# A nanobody against a toxin from Microbacterium album

Target toxin: MMAIEWRSSAFKHYPQEDAEHAIRHRKFVLEHFDIDIEDGKPFDLFIGPARDGRMLEVFINRSAPPVAKVFHVLHLKDKTKRRAREIIEQRKGQTP

Starting nanobody (both chains numbered sequentially): EVQLVESGGGLVQAGGSLRLSCVASGIIVGKRVMAWYRQPPGNERDWVATIKGGKANYADSVKGRFTVSRDNAKNTLYLQMNSLEPEDTATYYCWDLQYNIWGQGTLVTVSS

Predicted structure:
Amino acid sequence: MMAIEWRSSAFKHYPQEDAEHAIRHRKFVLEHFDIDIEDGKPFDLFIGPARDGRMLEVFINRSAPPVAKVFHVLHLKDKTKRRAREIIEQRKGQTP
Amino acid sequence: EVQLVESGGGLVQAGGSLRLSCVASGIIVGKRVMAWYRQPPGNERDWVATIKGGKANYADSVKGRFTVSRDNAKNTLYLQMNSLEPEDTATYYCWDLQYNIWGQGTLVTVSS
């Protein structure tokens, strides 16, 4: 079981149970999506369903294992999808 | 091809200073999100410092002693390390967020 620490901003839009569901049933993870402004460390993007099936974006700072700090849970936005695709394509272009 | 190459590591006595360099190719370091990490012998890789835009953040253990800077003319990220202690002994790595790539590392050994 992952040790999860929740920051106050995480529950602005969705209850903890939906965020936990999305993490457990994640469909996609992109490591090092951006920087957590509180500590300057990278965070990962998780995409997974809430309990009712709505896709959520979850930002998780896993830089101090075994603790994962969740600080953002929101319905999956087009902006986030677009940025994730951009990062994936840029990383693919790095070939020996 | 994007590459990061660290240099400047070595043996230094406690209280001493070193400046590490991370020379980049295939990217322009200027405004990118980049970081320094270190891996002490037998331990996990630990975050040291991040630079994003014109701002830097530091791990508590190095704050006030270490400084990140850039030289765009040389396409290089620096880590200035002052007041070194034996606990700073590690292989230091440069990292780029956008490509999620690491350099090969440079070893710093701080003797007591």

All structures and binding outcomes described here came from computation, and none from experiment.

## CDR3 and the target's His32 and helical residues

The first trial set N100D against the starting nanobody, and predicted binding was stronger. With Asn100 in CDR3, the binder could not be placed on the target with confidence. Asp100 hydrogen-bonded to the target's His32 and lay against both His32 and Arg91. A short acidic side chain plausibly suited this pairing of histidine and arginine, although no salt bridge appeared. The variant became the current lead.

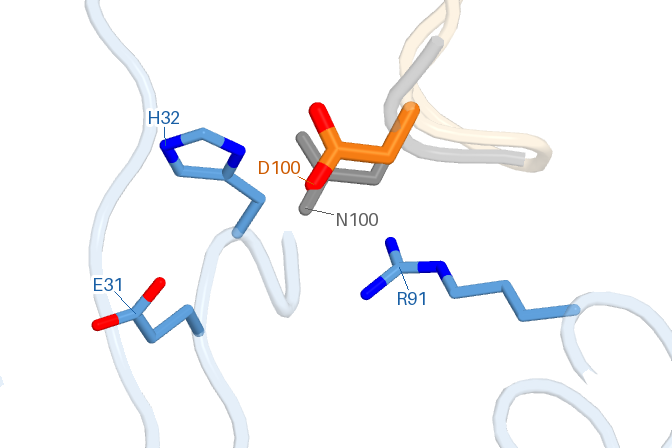
N100D beside the target's Glu31, His32 and Arg91, with the old side chain in gray, the new one in orange and target residues in blue. These views use one predicted model apiece and draw its polar contacts as dashes; only those that persist from model to model count as bonds in the text.

I101M left the binder, by prediction, neither tighter nor looser than the current lead. Ile101 in CDR3 had rested against the target's Gln94, and Met101 did the same. Either hydrophobic side chain apparently served for this contact, and Ile101 stayed.

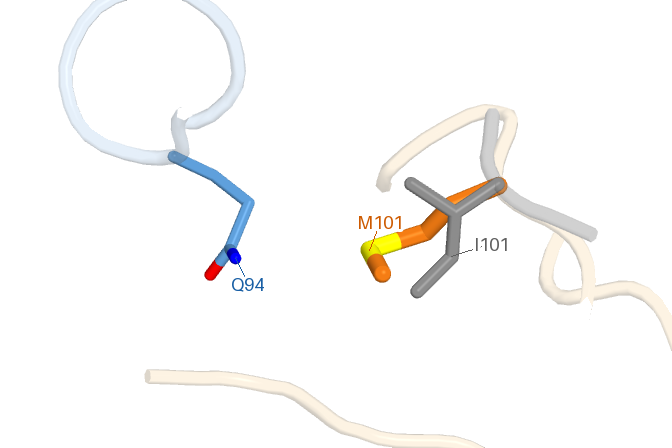
I101M beside the target's Gln94.

In silico, Y99N sharply lowered affinity relative to the current lead. The binder's Tyr99 had packed against Gln90 and Gln94 on a target helix, whereas the Asn99 variant had no reliable pose. The broad aromatic ring probably covered these glutamines in a way that a small amide could not. Tyr99 was kept.

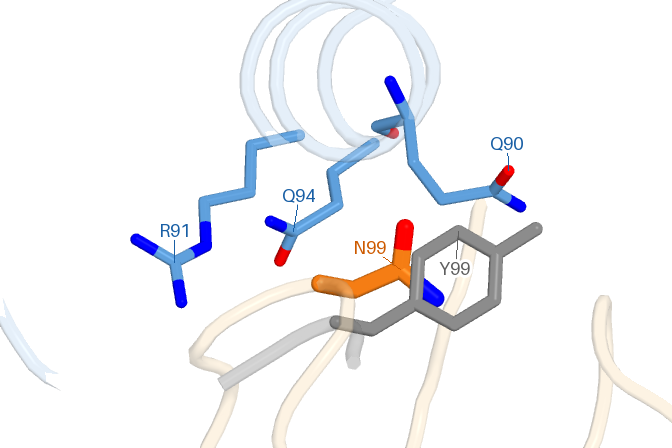
Y99N with the target's Gln90, Arg91 and Gln94.

Modelled binding strength for the D100Y variant was far lower than for the current lead. Asp100 had supplied a hydrogen bond to the target's His32 and contact with Arg91, but with Tyr100 no dependable complex emerged. Tyrosine can also form hydrogen bonds, so its bulk or its lack of charge may have been the obstacle. The mutation was dropped.

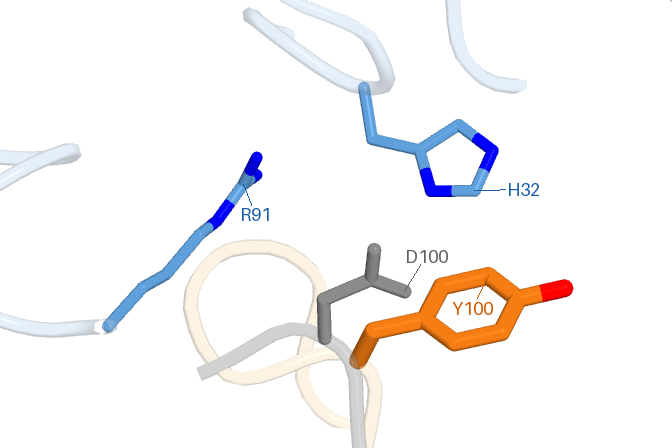
D100Y near the target's His32 and Arg91.

With D100R on the binder, predicted affinity decreased greatly relative to the current lead. In place of the aspartate's contacts with the target's His32 and Arg91, there was only an uncertain placement of the binder. A long, positive side chain would be expected to fit poorly beside another arginine. Asp100 remained.

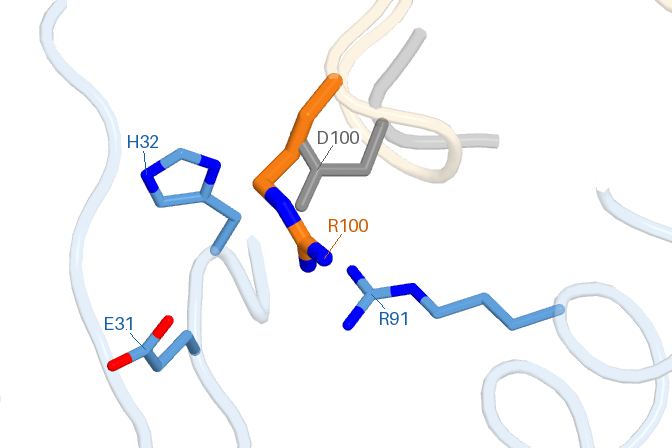
D100R with the target's Glu31, His32 and Arg91.

Q98R, when compared with the current lead, produced tighter computed binding. Gln98 in CDR3 had packed against and hydrogen-bonded to the target's Gln90, while its backbone bonded to Arg91. Arg98 preserved all of this, added a salt bridge to Glu86 and lay along Ile87. Arginine offers a long hydrocarbon stem with a charged tip, and these gains apparently outweighed the nearby positive charge of the target's Arg83. Q98R joined N100D in the current lead.

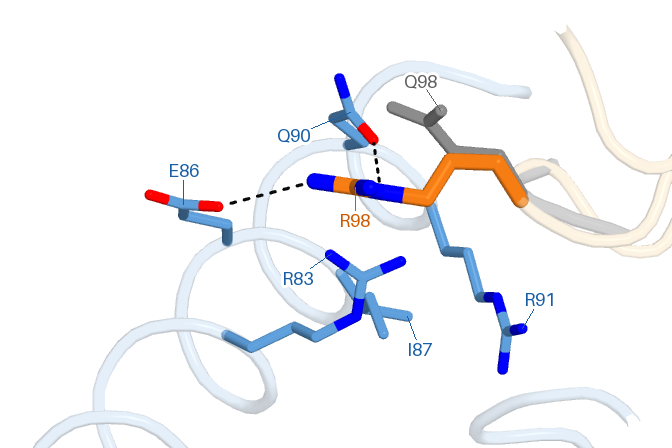
Q98R among the target's Arg83, Glu86, Ile87, Gln90 and Arg91.

## The target's strands around Ile35 and Gly40

The next trial set W95Y against the current lead, and predicted binding was much weaker. Trp95 in CDR3 had packed against the target's His32, Ile35 and Pro42, while Tyr95 left the binding mode unresolved. The larger indole ring was probably needed to span this partly hydrophobic patch, since aromatic character alone did not suffice. Trp95 was retained.

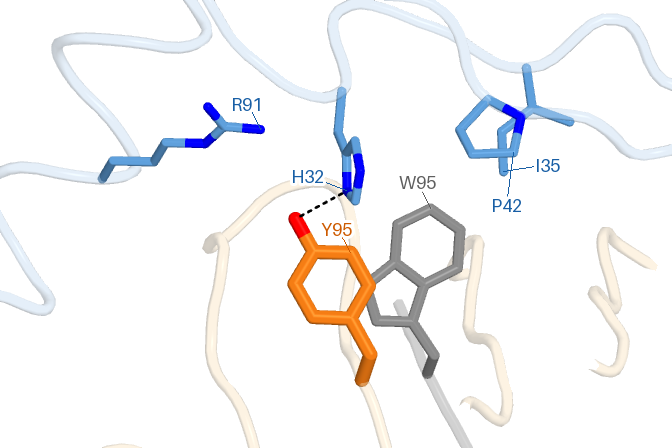
W95Y with the target's His32, Ile35, Pro42 and Arg91.

T50Q likely made the nanobody a looser binder than the current lead, according to the prediction. Thr50 in CDR2 had touched the target's Ile35 and Gly40 and hydrogen-bonded to the Gly40 backbone. Gln50 kept the packing but lost the bond, and the binder's Asn57 also lost contact with Gly40. Glycine leaves its backbone accessible, and a short hydroxyl-bearing side chain seemed better placed to meet it than a long amide. Thr50 stayed.

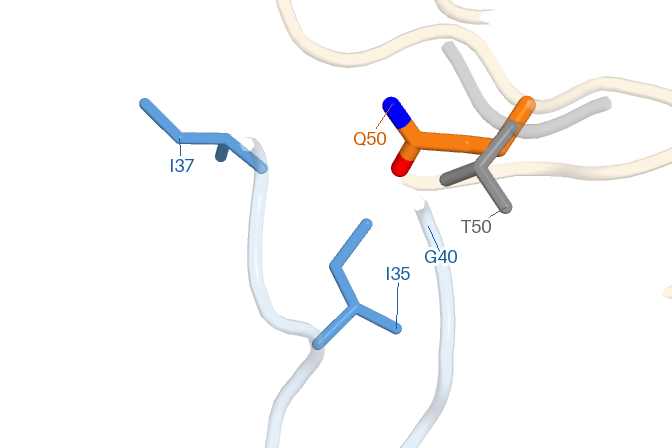
T50Q near the target's Ile35, Ile37 and Gly40.

## CDR3 positions 98 and 100

In silico, R98A lowered affinity relative to the current lead. Ala98 retained only the backbone hydrogen bond to the target's Arg91, giving up the salt bridge to Glu86, the hydrogen bond to Gln90 and the packing on Ile87 and Gln90. Removing the like charge near Arg83 evidently did not compensate, and Arg98 was kept.

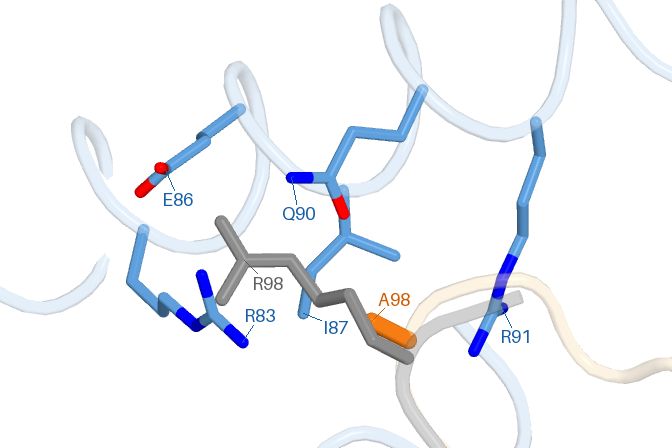
R98A with the target's Arg83, Glu86, Ile87, Gln90 and Arg91.

Computed binding strength for the D100G variant fell far below that of the current lead. Asp100 had touched and hydrogen-bonded to the target's His32, and without its side chain no trustworthy pose was found. Avoiding bulk was therefore not enough here. The aspartate probably contributed directly, though glycine may also have loosened the loop. The mutation was discarded.

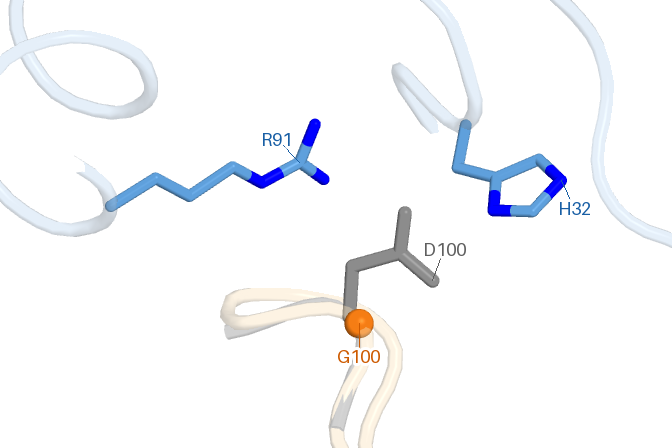
D100G near the target's His32 and Arg91, with the variant laid onto the earlier design's pose.

With R98Y on the binder, modelled affinity decreased relative to the current lead. Tyr98 packed against the target's Arg83, Ile87 and Gln90 and kept the backbone bond to Arg91, but it lacked the arginine's bonds to Glu86 and Gln90. The binder's Tyr99 picked up a hydrogen bond to Gln90, while Thr50 lost its packing on Gly40. Together with the alanine result, this suggested that the arginine's charged tip mattered beyond simply filling space. Arg98 remained.

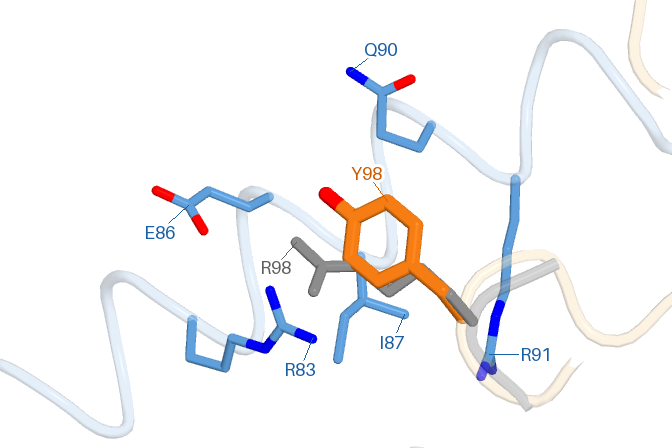
R98Y among the target's Arg83, Glu86, Ile87, Gln90 and Arg91.

## CDR1 and CDR3 around the target's His32 and Ile35

V33T, when compared with the current lead, produced tighter predicted binding. Val33 in CDR1 had rested on the target's Ile35, and the similarly shaped Thr33, with a hydroxyl in place of a methyl, did likewise. The only other change was that the binder's Thr50 stopped packing on Gly40, so the contacts did not explain the gain. V33T was carried into the current lead.

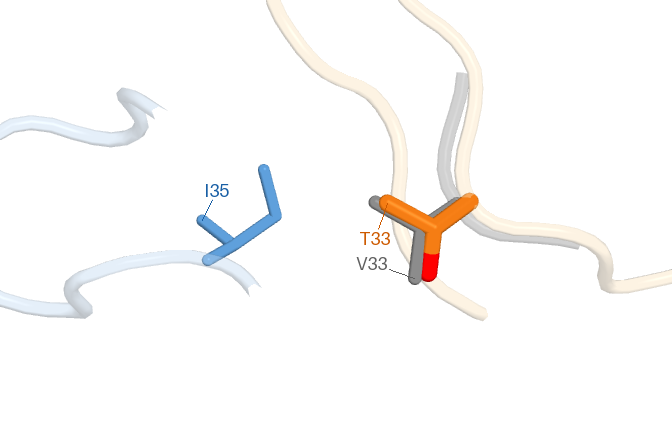
V33T beside the target's Ile35.

The following trial set D100H against the current lead, and computed binding was much weaker. Asp100 had hydrogen-bonded to the side chain of the target's His32 and touched Arg91. His100 instead bonded to the His32 backbone and to Arg91, packed against His32, Phe33 and Ile87, and bonded through its own backbone to Gln94.

The whole pose shifted as well. The binder's Tyr37 gained a hydrogen bond and packing with His32, its Trp47 traded Asp39 for Pro42, and its Val2 lost hold of Gln94. The new contacts presumably belonged to a less favorable arrangement, a reminder that a well-connected residue need not make a better interface. Asp100 was kept.

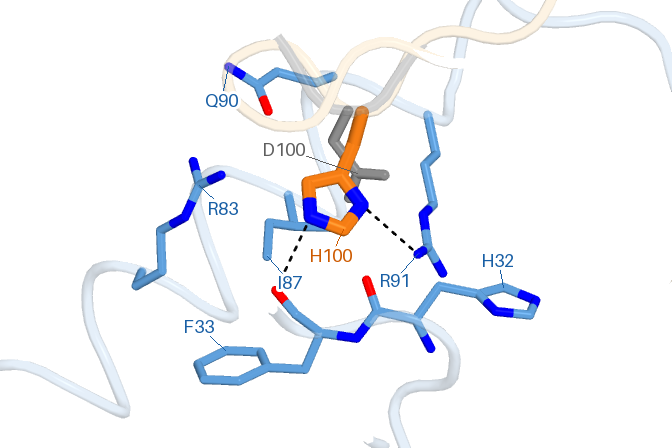
D100H with the target's His32, Phe33, Arg83, Ile87, Gln90 and Arg91, the old binder being laid onto the new pose.

## CDR2, CDR3 and the target's stretch from His32 to Gly40

N57W was predicted to make the nanobody a tighter binder than the current lead. Asn57 in CDR2 had touched only the target's Gly40. Trp57 spread over Ile35, Ile37, Asp39 and Gly40 and hydrogen-bonded to the backbone of Ile37. Elsewhere in the binder, Thr50 regained its packing on Gly40, Lys52 met Ile35, and Trp47 lost contact with Asp39. The longer reach to the Ile37 backbone may have helped, though this trial could not separate that bond from the added packing. N57W entered the current lead.

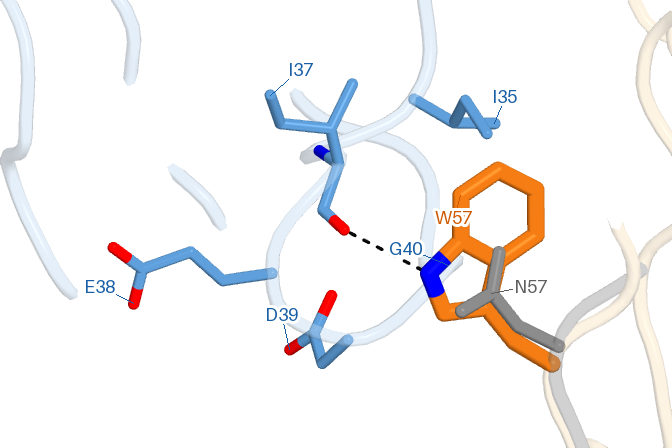
N57W with the target's Ile35, Ile37, Glu38, Asp39 and Gly40.

In silico, L97V lowered affinity relative to the current lead. Leu97 in CDR3 had packed against the target's His32 and Asp34. The shorter Val97 touched Asp34 and Ile35 instead, keeping the backbone bond to Arg91. The binder's Arg98 also lost its bonds to Glu86 and Gln90, and Thr50 lost contact with Ile35. Leucine thus probably both reached His32 and helped position its neighbor, and it was retained.

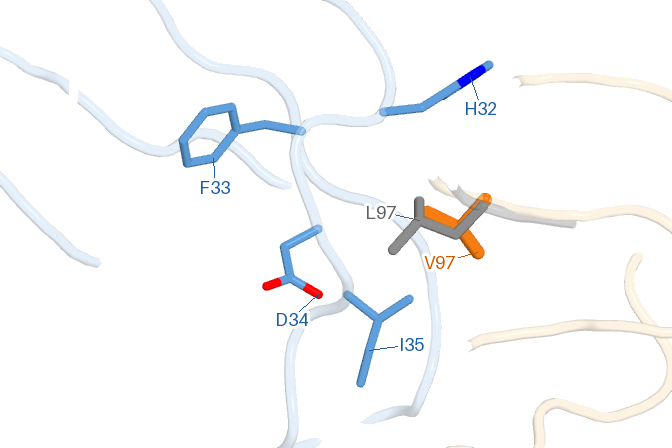
L97V near the target's His32, Phe33, Asp34 and Ile35.

Modelled binding strength for the D100T variant was lower than for the current lead. Thr100 still touched the target's His32, but lacked the aspartate's hydrogen bond to it and the contact with Arg91. The binder's Arg98 lost its salt bridge to Glu86, and new packing of Leu97 on Pro42 and Ile101 on Gln94 did not make up the difference. A small polar side chain seemed only a partial substitute for the carboxylate, so Asp100 stayed.

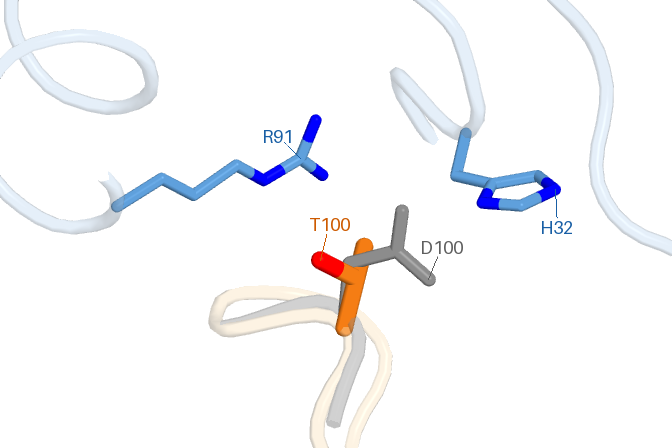
D100T beside the target's His32 and Arg91.

With W57Q on the binder, predicted affinity roughly matched that of the current lead. Gln57 kept the hydrogen bond to the target's Ile37 backbone and the contact with Gly40, but gave up the packing on Ile35, Ile37 and Asp39. In the binder, Trp47 gained a hydrogen bond to the Gly40 backbone and Leu97 met Ile35, while Thr50 stopped packing on Gly40 and Lys52 left Ile35. Glutamine and tryptophan shared the Ile37 bond that asparagine had lacked, suggesting that it mattered more than a large ring. The current lead kept Trp57.

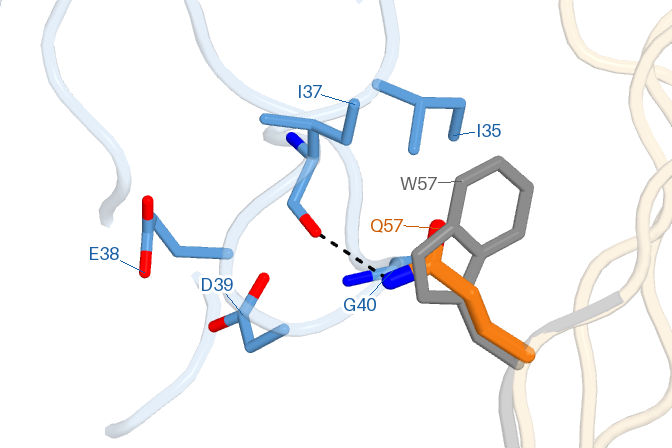
W57Q with the target's Ile35, Ile37, Glu38, Asp39 and Gly40.

## The interface as a whole

The best design overall carried V33T/N57W/Q98R/N100D. It had a confidently modelled interface and was predicted to bind far better than the starting nanobody.

Its sequence: EVQLVESGGGLVQAGGSLRLSCVASGIIVGKRTMAWYRQPPGNERDWVATIKGGKAWYADSVKGRFTVSRDNAKNTLYLQMNSLEPEDTATYYCWDLRYDIWGQGTLVTVSS

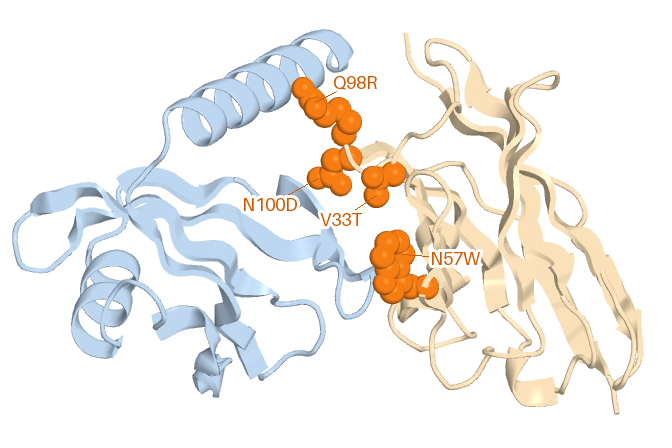
The whole final complex, with the target in pale blue, the binder in pale orange and the side chains that differ from the start as orange spheres.

The predictions favored a binder whose CDR3 joined the target's helical residues to the patch around His32. They called for aspartate at binder position 100 against His32 and Arg91, tryptophan at 95 over His32 and Pro42, and tyrosine at 99 against Gln90. Arginine was preferred at 98, where it reached Glu86 and Gln90, with leucine beside it at 97. Position 101 accepted isoleucine or methionine.

Along the target's Ile35 to Gly40, the predictions favored threonine at binder positions 33 and 50, the latter bonding to the Gly40 backbone. Position 57 appeared to need a donor long enough to reach the Ile37 backbone, either tryptophan or glutamine. The binder's Val2, Trp47 and Lys52 also made contacts, including a salt bridge from Lys52 to the target's Asp34, but were never varied.

The substitutions to avoid, on these predictions, were smaller side chains at 95, 97 and 99, a long amide at 50, loss of the positive charge at 98, and every alternative to aspartate tried at 100.